The starting design is a nanobody modelled against a DUF3077 domain-containing protein from Pseudomonas.

Target sequence: MTHDLDSWTTVGTETCHDLYRIKPGVHVERAFQELSALLSMVRHLTQQADKNDDPVALEAARYLSALARALGTDIESGKALRDAIH

Starting nanobody: QVQLVESGGGLVQAGGSLRLSCAASGFTSSNNAMGWYRQAPGKEREFVAAIMRSSGFTYYADSVKGRFTISRDNAKNTVYLQMNSLKPEDTAVYYCAVFIISFGDPVTVTIYWGQGTQVTVSS

Structure prediction before any mutation:
């Protein structure tokens, strides 16, 4: 897939859980919306794990945190690469 | 130490084709892109095309879209630029580049350059 040089997008450098790859070419506005949603889920799940001693909520929070890290890093890589190209 | 060796440049008539190659060595990170810039006499070096190692995602300058195709062979650590429908304005020294993406805080990109190969397109 090719993309416009002027757009800030994901670039697909990051993987998660040795299984998922961040899809390249996702526009930054959508990517930030997804990152925000992931972080909200992680925050909620960690609060539930603490409040209710819920190991499933803790494991879900850990799982989604890896996705949030991968997405955040890929967004930053997209900006850095776009800036380096220009 | 990063080394980039270009080949495939030359003289070609307008409408013709050339294929540039660039073999890279001296880096271990898989977080890279490889690509091409060009510089015509009296002009600034300009971006031509790049390709991500991991995703295969590609970038093209508007002036070459539809005419040039970038590809890479990860096993040989080599990037290729297939240049079709060449025009006199494509005449330039073409430089191979590798973009090394380092995951620090912040993420940084370091660019290493080849020595360049001349492409001359005659009318």

Residues are numbered sequentially along each chain, not by an antibody scheme. All structures and binding effects come from computer models, and none is measured.

The nanobody lies across the target's C-terminal helix and neighbouring loops. In CDR2, S55 and F57 meet the loops around target G12 and P24, while M52 bridges target V11 and L81. CDR2's Y59, CDR3's F99, F103, V107, V109 and I111, and framework Y37 and F47 line the helix, from target T73 to I85.

## Step 1: M52N+F57T+F103H

Binder M52 packs against target V11 and L81, F57 against P24 and G25, and F103 against E14 and T73. The prediction for replacing all three is greatly reduced binding. No reliable pose emerges. Losing so much nonpolar surface is a plausible cause, though no single mutation can be blamed.

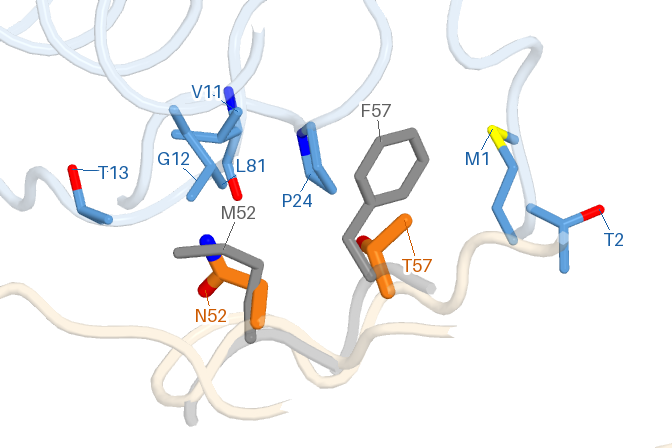
M52N and F57T overlaid on the earlier pose near target V11, P24 and L81, with old side chains gray, new ones orange and target residues blue. The close-ups each come from a single predicted structure, whose polar contacts are dashed; the text counts only contacts that most of the models share.

## Step 2: F57A+P106S

Binder F57 covers target P24 and G25, while P106 in CDR3 only grazes target E76. Relative to the running best, the pair makes a far poorer predicted binder, with no dependable placement. Removing the ring is the likelier cause, as the proline makes little contact.

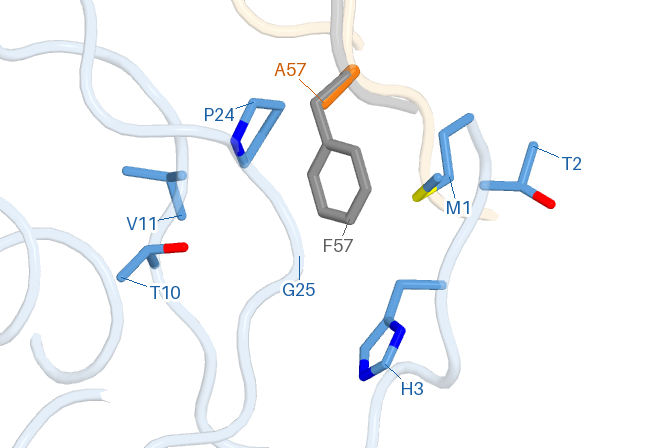
F57A overlaid on the earlier pose beside target V11, P24 and G25.

## Step 3: S54R+S55R+F99L

Binder S54 brushes target G12 and R21, S55 hydrogen-bonds to the backbone of target V11, and F99 rests on target L81, A84 and I85. Together, the mutations give a severely compromised predicted affinity, and the model finds no convincing complex. Two arginines may crowd the loop and repel target R21, and leucine may cover the helix less well.

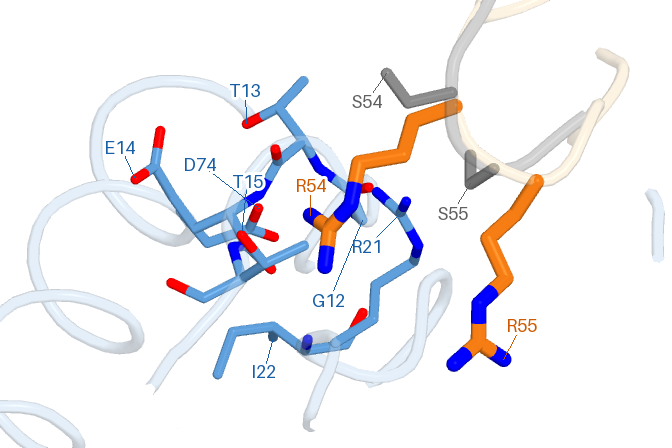
S54R and S55R overlaid on the earlier pose near target G12, E14 and R21.

## Step 4: F99L+V109L

Both positions face the target helix, F99 at L81, A84 and I85 and V109 at A80 and A84. The model calls this pair a large loss of binding and cannot place the variant with confidence. Both sites stay hydrophobic, which suggests that shape matters here too.

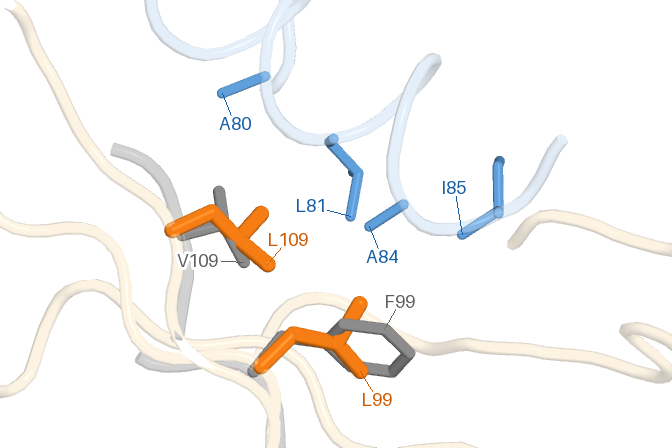
F99L and V109L beside target A80, L81, A84 and I85.

## Step 5: N31K+S55H+F57E

Binder N31 in CDR1 lightly meets target T13, while S55 and F57 share target P24. The variant is predicted to bind far more poorly than the running best, and its pose is uncertain. Histidine may be too bulky for the serine's site, and glutamate is ill suited to covering a proline.

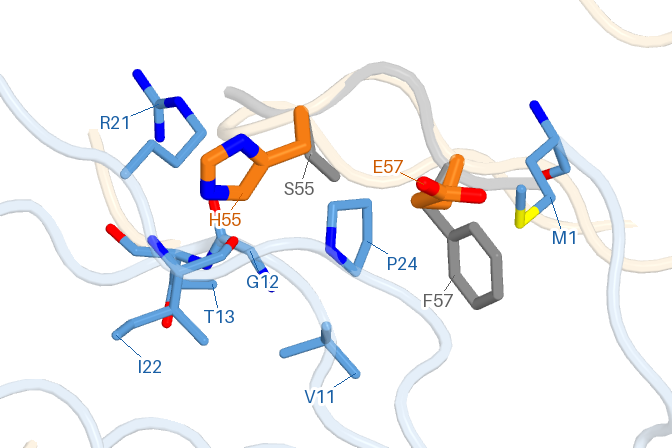
S55H and F57E overlaid on the earlier pose near target V11, G12 and P24.

## Step 6: S54R+F99H+I101R

Binder S54 skims target G12 and R21, F99 sits on the hydrophobic helix face, and I101 grazes target T13 and S77. Predicted affinity falls steeply, leaving no trustworthy pose. A polar ring beside target L81 and I85 could be responsible, as could either added positive charge.

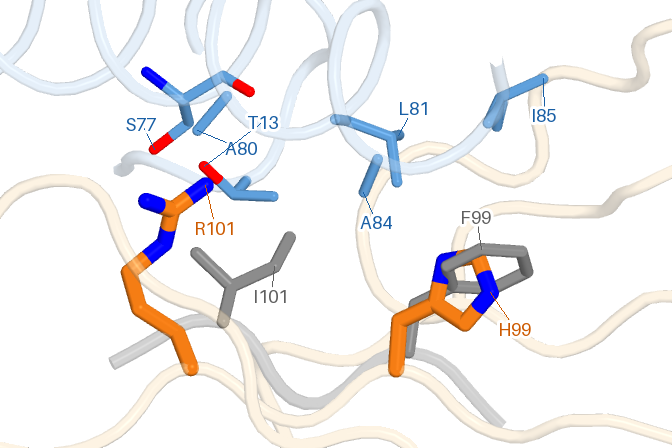
F99H and I101R overlaid on the earlier pose near target T13, S77, L81 and I85.

## Step 7: S55V

Binder S55 hydrogen-bonds to the target V11 backbone and fits against G12 and P24. The predicted effect of valine is a drastic reduction in binding, with no credible complex. This mutation stands alone, so the serine itself matters. Its hydroxyl and small size probably both count, consistent with the earlier arginine and histidine variants.

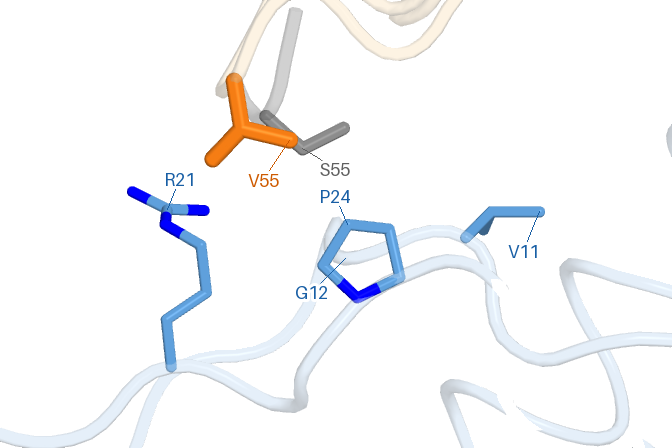
S55V overlaid on the earlier pose beside target V11, G12 and P24.

## Step 8: S54D+F57Y+P106F

Binder S54 lies at the edge of target G12 and R21, F57 lies on P24 and G25, and P106 skirts E76. This combination makes a better predicted binder and becomes the running best.

All three positions keep their contacts. Binder V107 gains target S77, while F103 loses target E14. Tyrosine preserves the aromatic ring, and aspartate may complement target R21, although no salt bridge appears. The credit cannot be divided among the mutations.

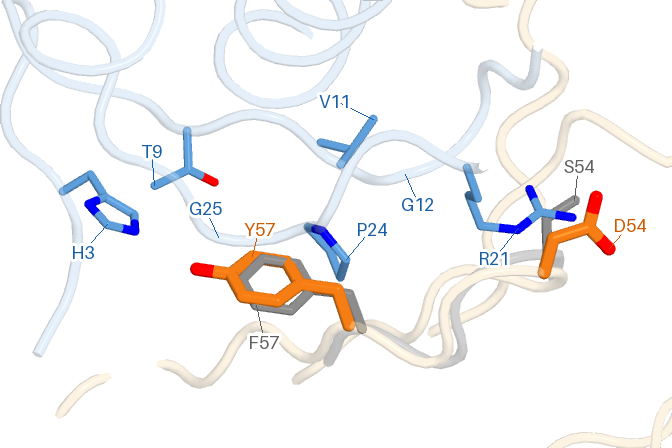
S54D and F57Y near target G12, R21, P24 and G25.

## Step 9: D54W+Y57M

Binder D54 has only glancing contact with target G12 and R21, whereas Y57 packs on P24 and G25. Exchanging both badly compromises modelled affinity, and no firm pose is found. Flexible methionine may be a poor substitute for a flat ring, or tryptophan may crowd the loop.

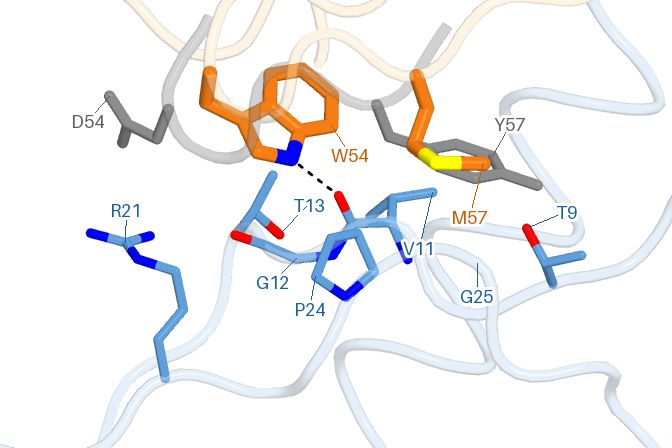
D54W and Y57M near target G12, R21, P24 and G25.

## Step 10: F106I

Binder F106 makes only marginal contact with target E76. Isoleucine is predicted to leave binding essentially unchanged, so the running best stands. The new residue is just as peripheral, suggesting that the ring contributes little.

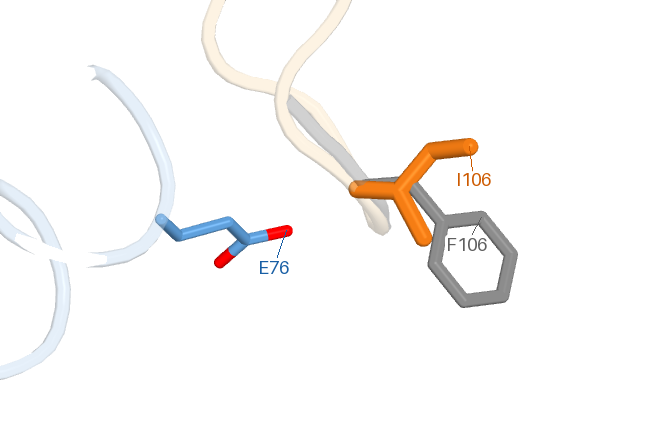
F106I beside target E76.

## Step 11: Y59M

Binder Y59 rests against target L81 and I85. Methionine makes the nanobody a better predicted binder and is carried forward.

M59 keeps target L81 but gives up I85. Binder Y57 now hydrogen-bonds to target T9 and packs against V11, and binder V109 reaches target L81. The slimmer side chain may let its neighbours settle closer to the target.

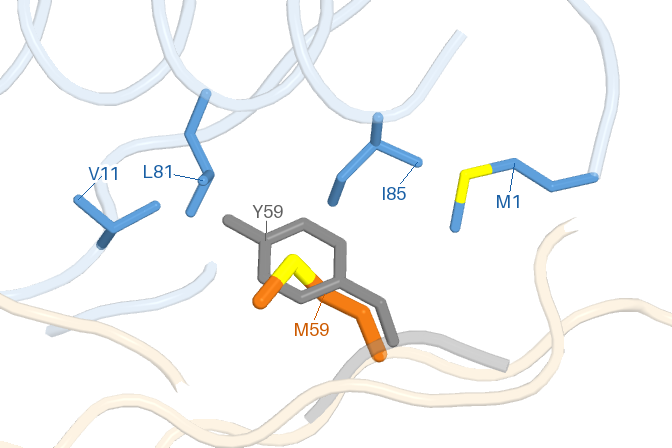
Y59M near target V11, L81 and I85.

## Step 12: Y57R

Binder Y57 bonds to target T9 and covers V11, P24 and G25. With arginine there, predicted affinity is severely compromised and the pose becomes unreliable. This single change supports the inference from earlier combinations that the patch favors an aromatic ring.

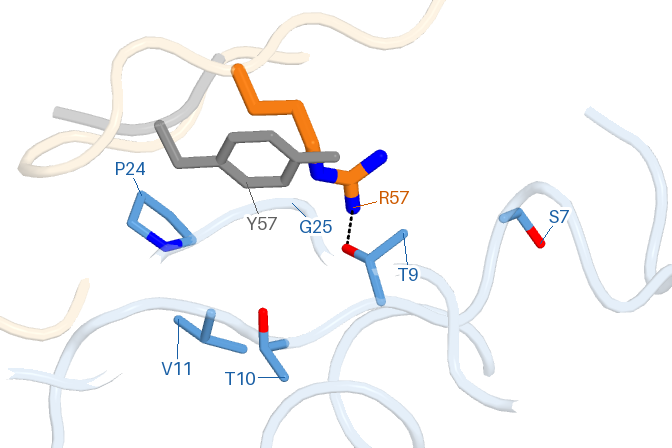
Y57R near target T9, V11, P24 and G25.

## Step 13: F106Q

Binder F106 still sits on the fringe of target E76. The model finds little effect on binding, and the mutation is not kept. Glutamine makes no persistent target contact, so the position probably faces mostly solvent.

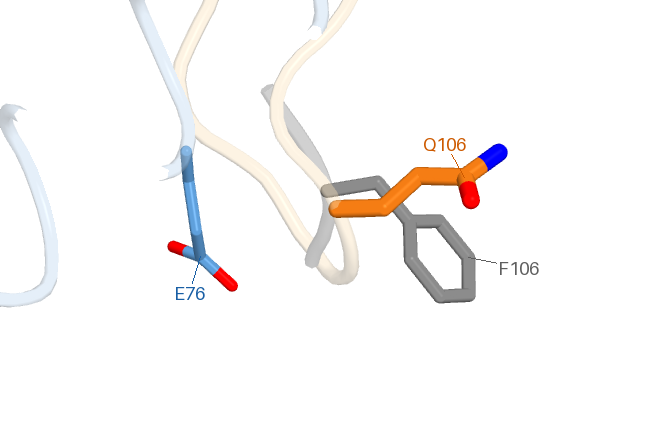
F106Q beside target E76.

## Step 14: F106R

Arginine replaces the same binder phenylalanine next to target E76. The result is a predicted binder roughly equivalent to the running best, which is retained. R106 only brushes the glutamate, and opposite charges apparently gain little at so exposed a site.

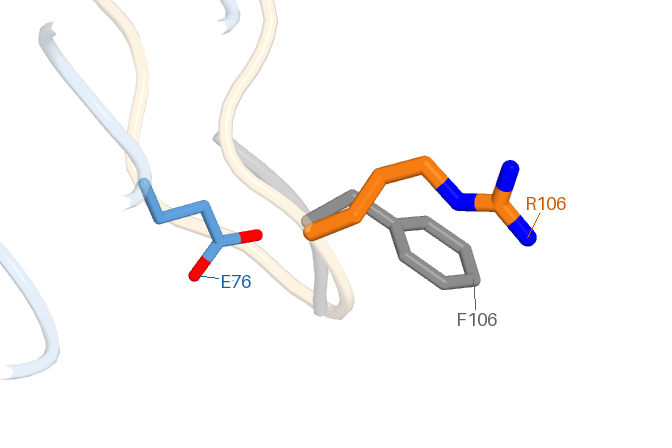
F106R beside target E76.

## Step 15: M52D+Y57L+F106L

Binder M52 spans target V11 and L81, Y57 holds the loops at T9 and P24, and F106 grazes E76. Predicted affinity drops sharply, with no well-defined complex. Since position 106 has been tolerant, the likelier causes are a charge between hydrophobic residues and the loss of the tyrosine.

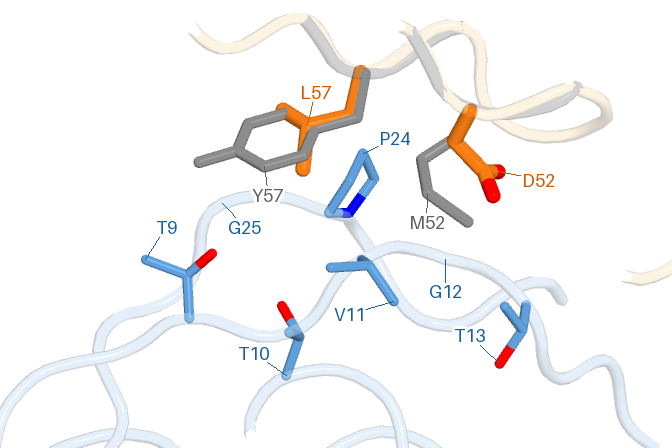
M52D and Y57L overlaid on the earlier pose near target T9, V11 and P24.

## Step 16: F103T+F106N

Binder F103 packs against target T73, and F106 lies just beside target E76. The predicted call is enhanced binding, and both mutations are kept.

T103 still meets target T73, N106 has no lasting contact, and binder V109 loses target L81. These contacts do not explain the gain. The neutral substitutions at 106 point toward F103T, but it is never tested alone.

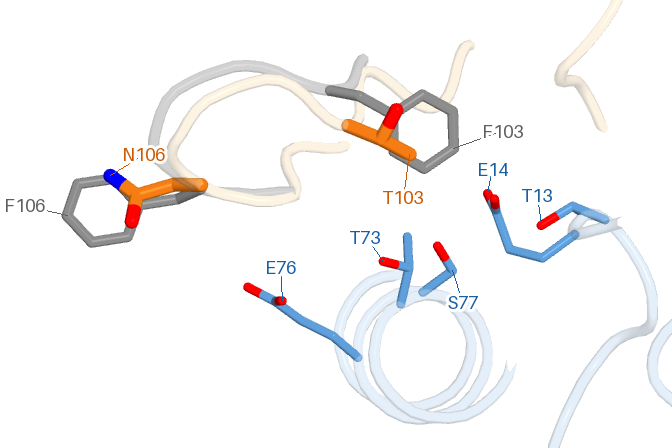
F103T and F106N near target T73, E76 and S77.

## The resulting design and its target

The overall best carries S54D+F57Y+Y59M+F103T+F106N. It is predicted to bind far better than the start, with a confidently modelled interface.

Final nanobody: QVQLVESGGGLVQAGGSLRLSCAASGFTSSNNAMGWYRQAPGKEREFVAAIMRDSGYTMYADSVKGRFTISRDNAKNTVYLQMNSLKPEDTAVYYCAVFIISTGDNVTVTIYWGQGTQVTVSS

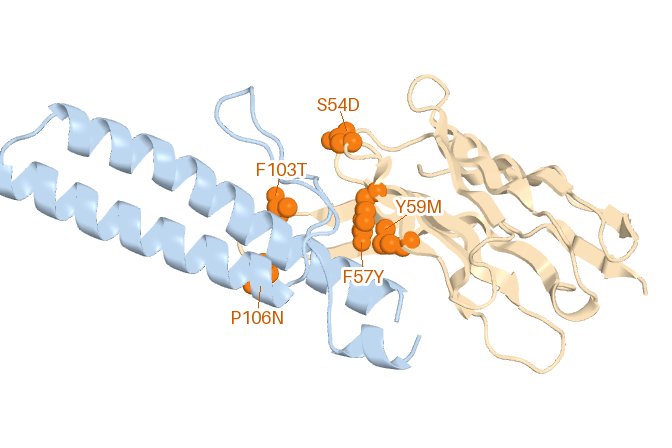
The final complex, with the target pale blue, the binder pale orange and side chains that differ from the start as orange spheres.

At the target's loops, the predictions favor a small serine at binder 55 to bond to the target V11 backbone, and an aromatic ring at binder 57 over target P24 and G25, with tyrosine also able to bond to target T9. Valine at 55 and arginine at 57 are each very costly alone.

Along the target helix, they favor hydrophobic cover of A80, L81, A84 and I85, supplied by binder F47, M52, M59, F99, V107, V109 and I111, with binder Y37 bonding to the target I85 backbone. Methionine is preferred to tyrosine at 59. Polar residues at 52 or 99, leucine at 99 or 109, and arginine or tryptophan at 54 are best avoided, though that evidence comes only from combined mutations. The rim is more permissive: binder 54 accommodates aspartate, 103 needs no ring, and 106 accepts nonpolar, polar and positively charged side chains.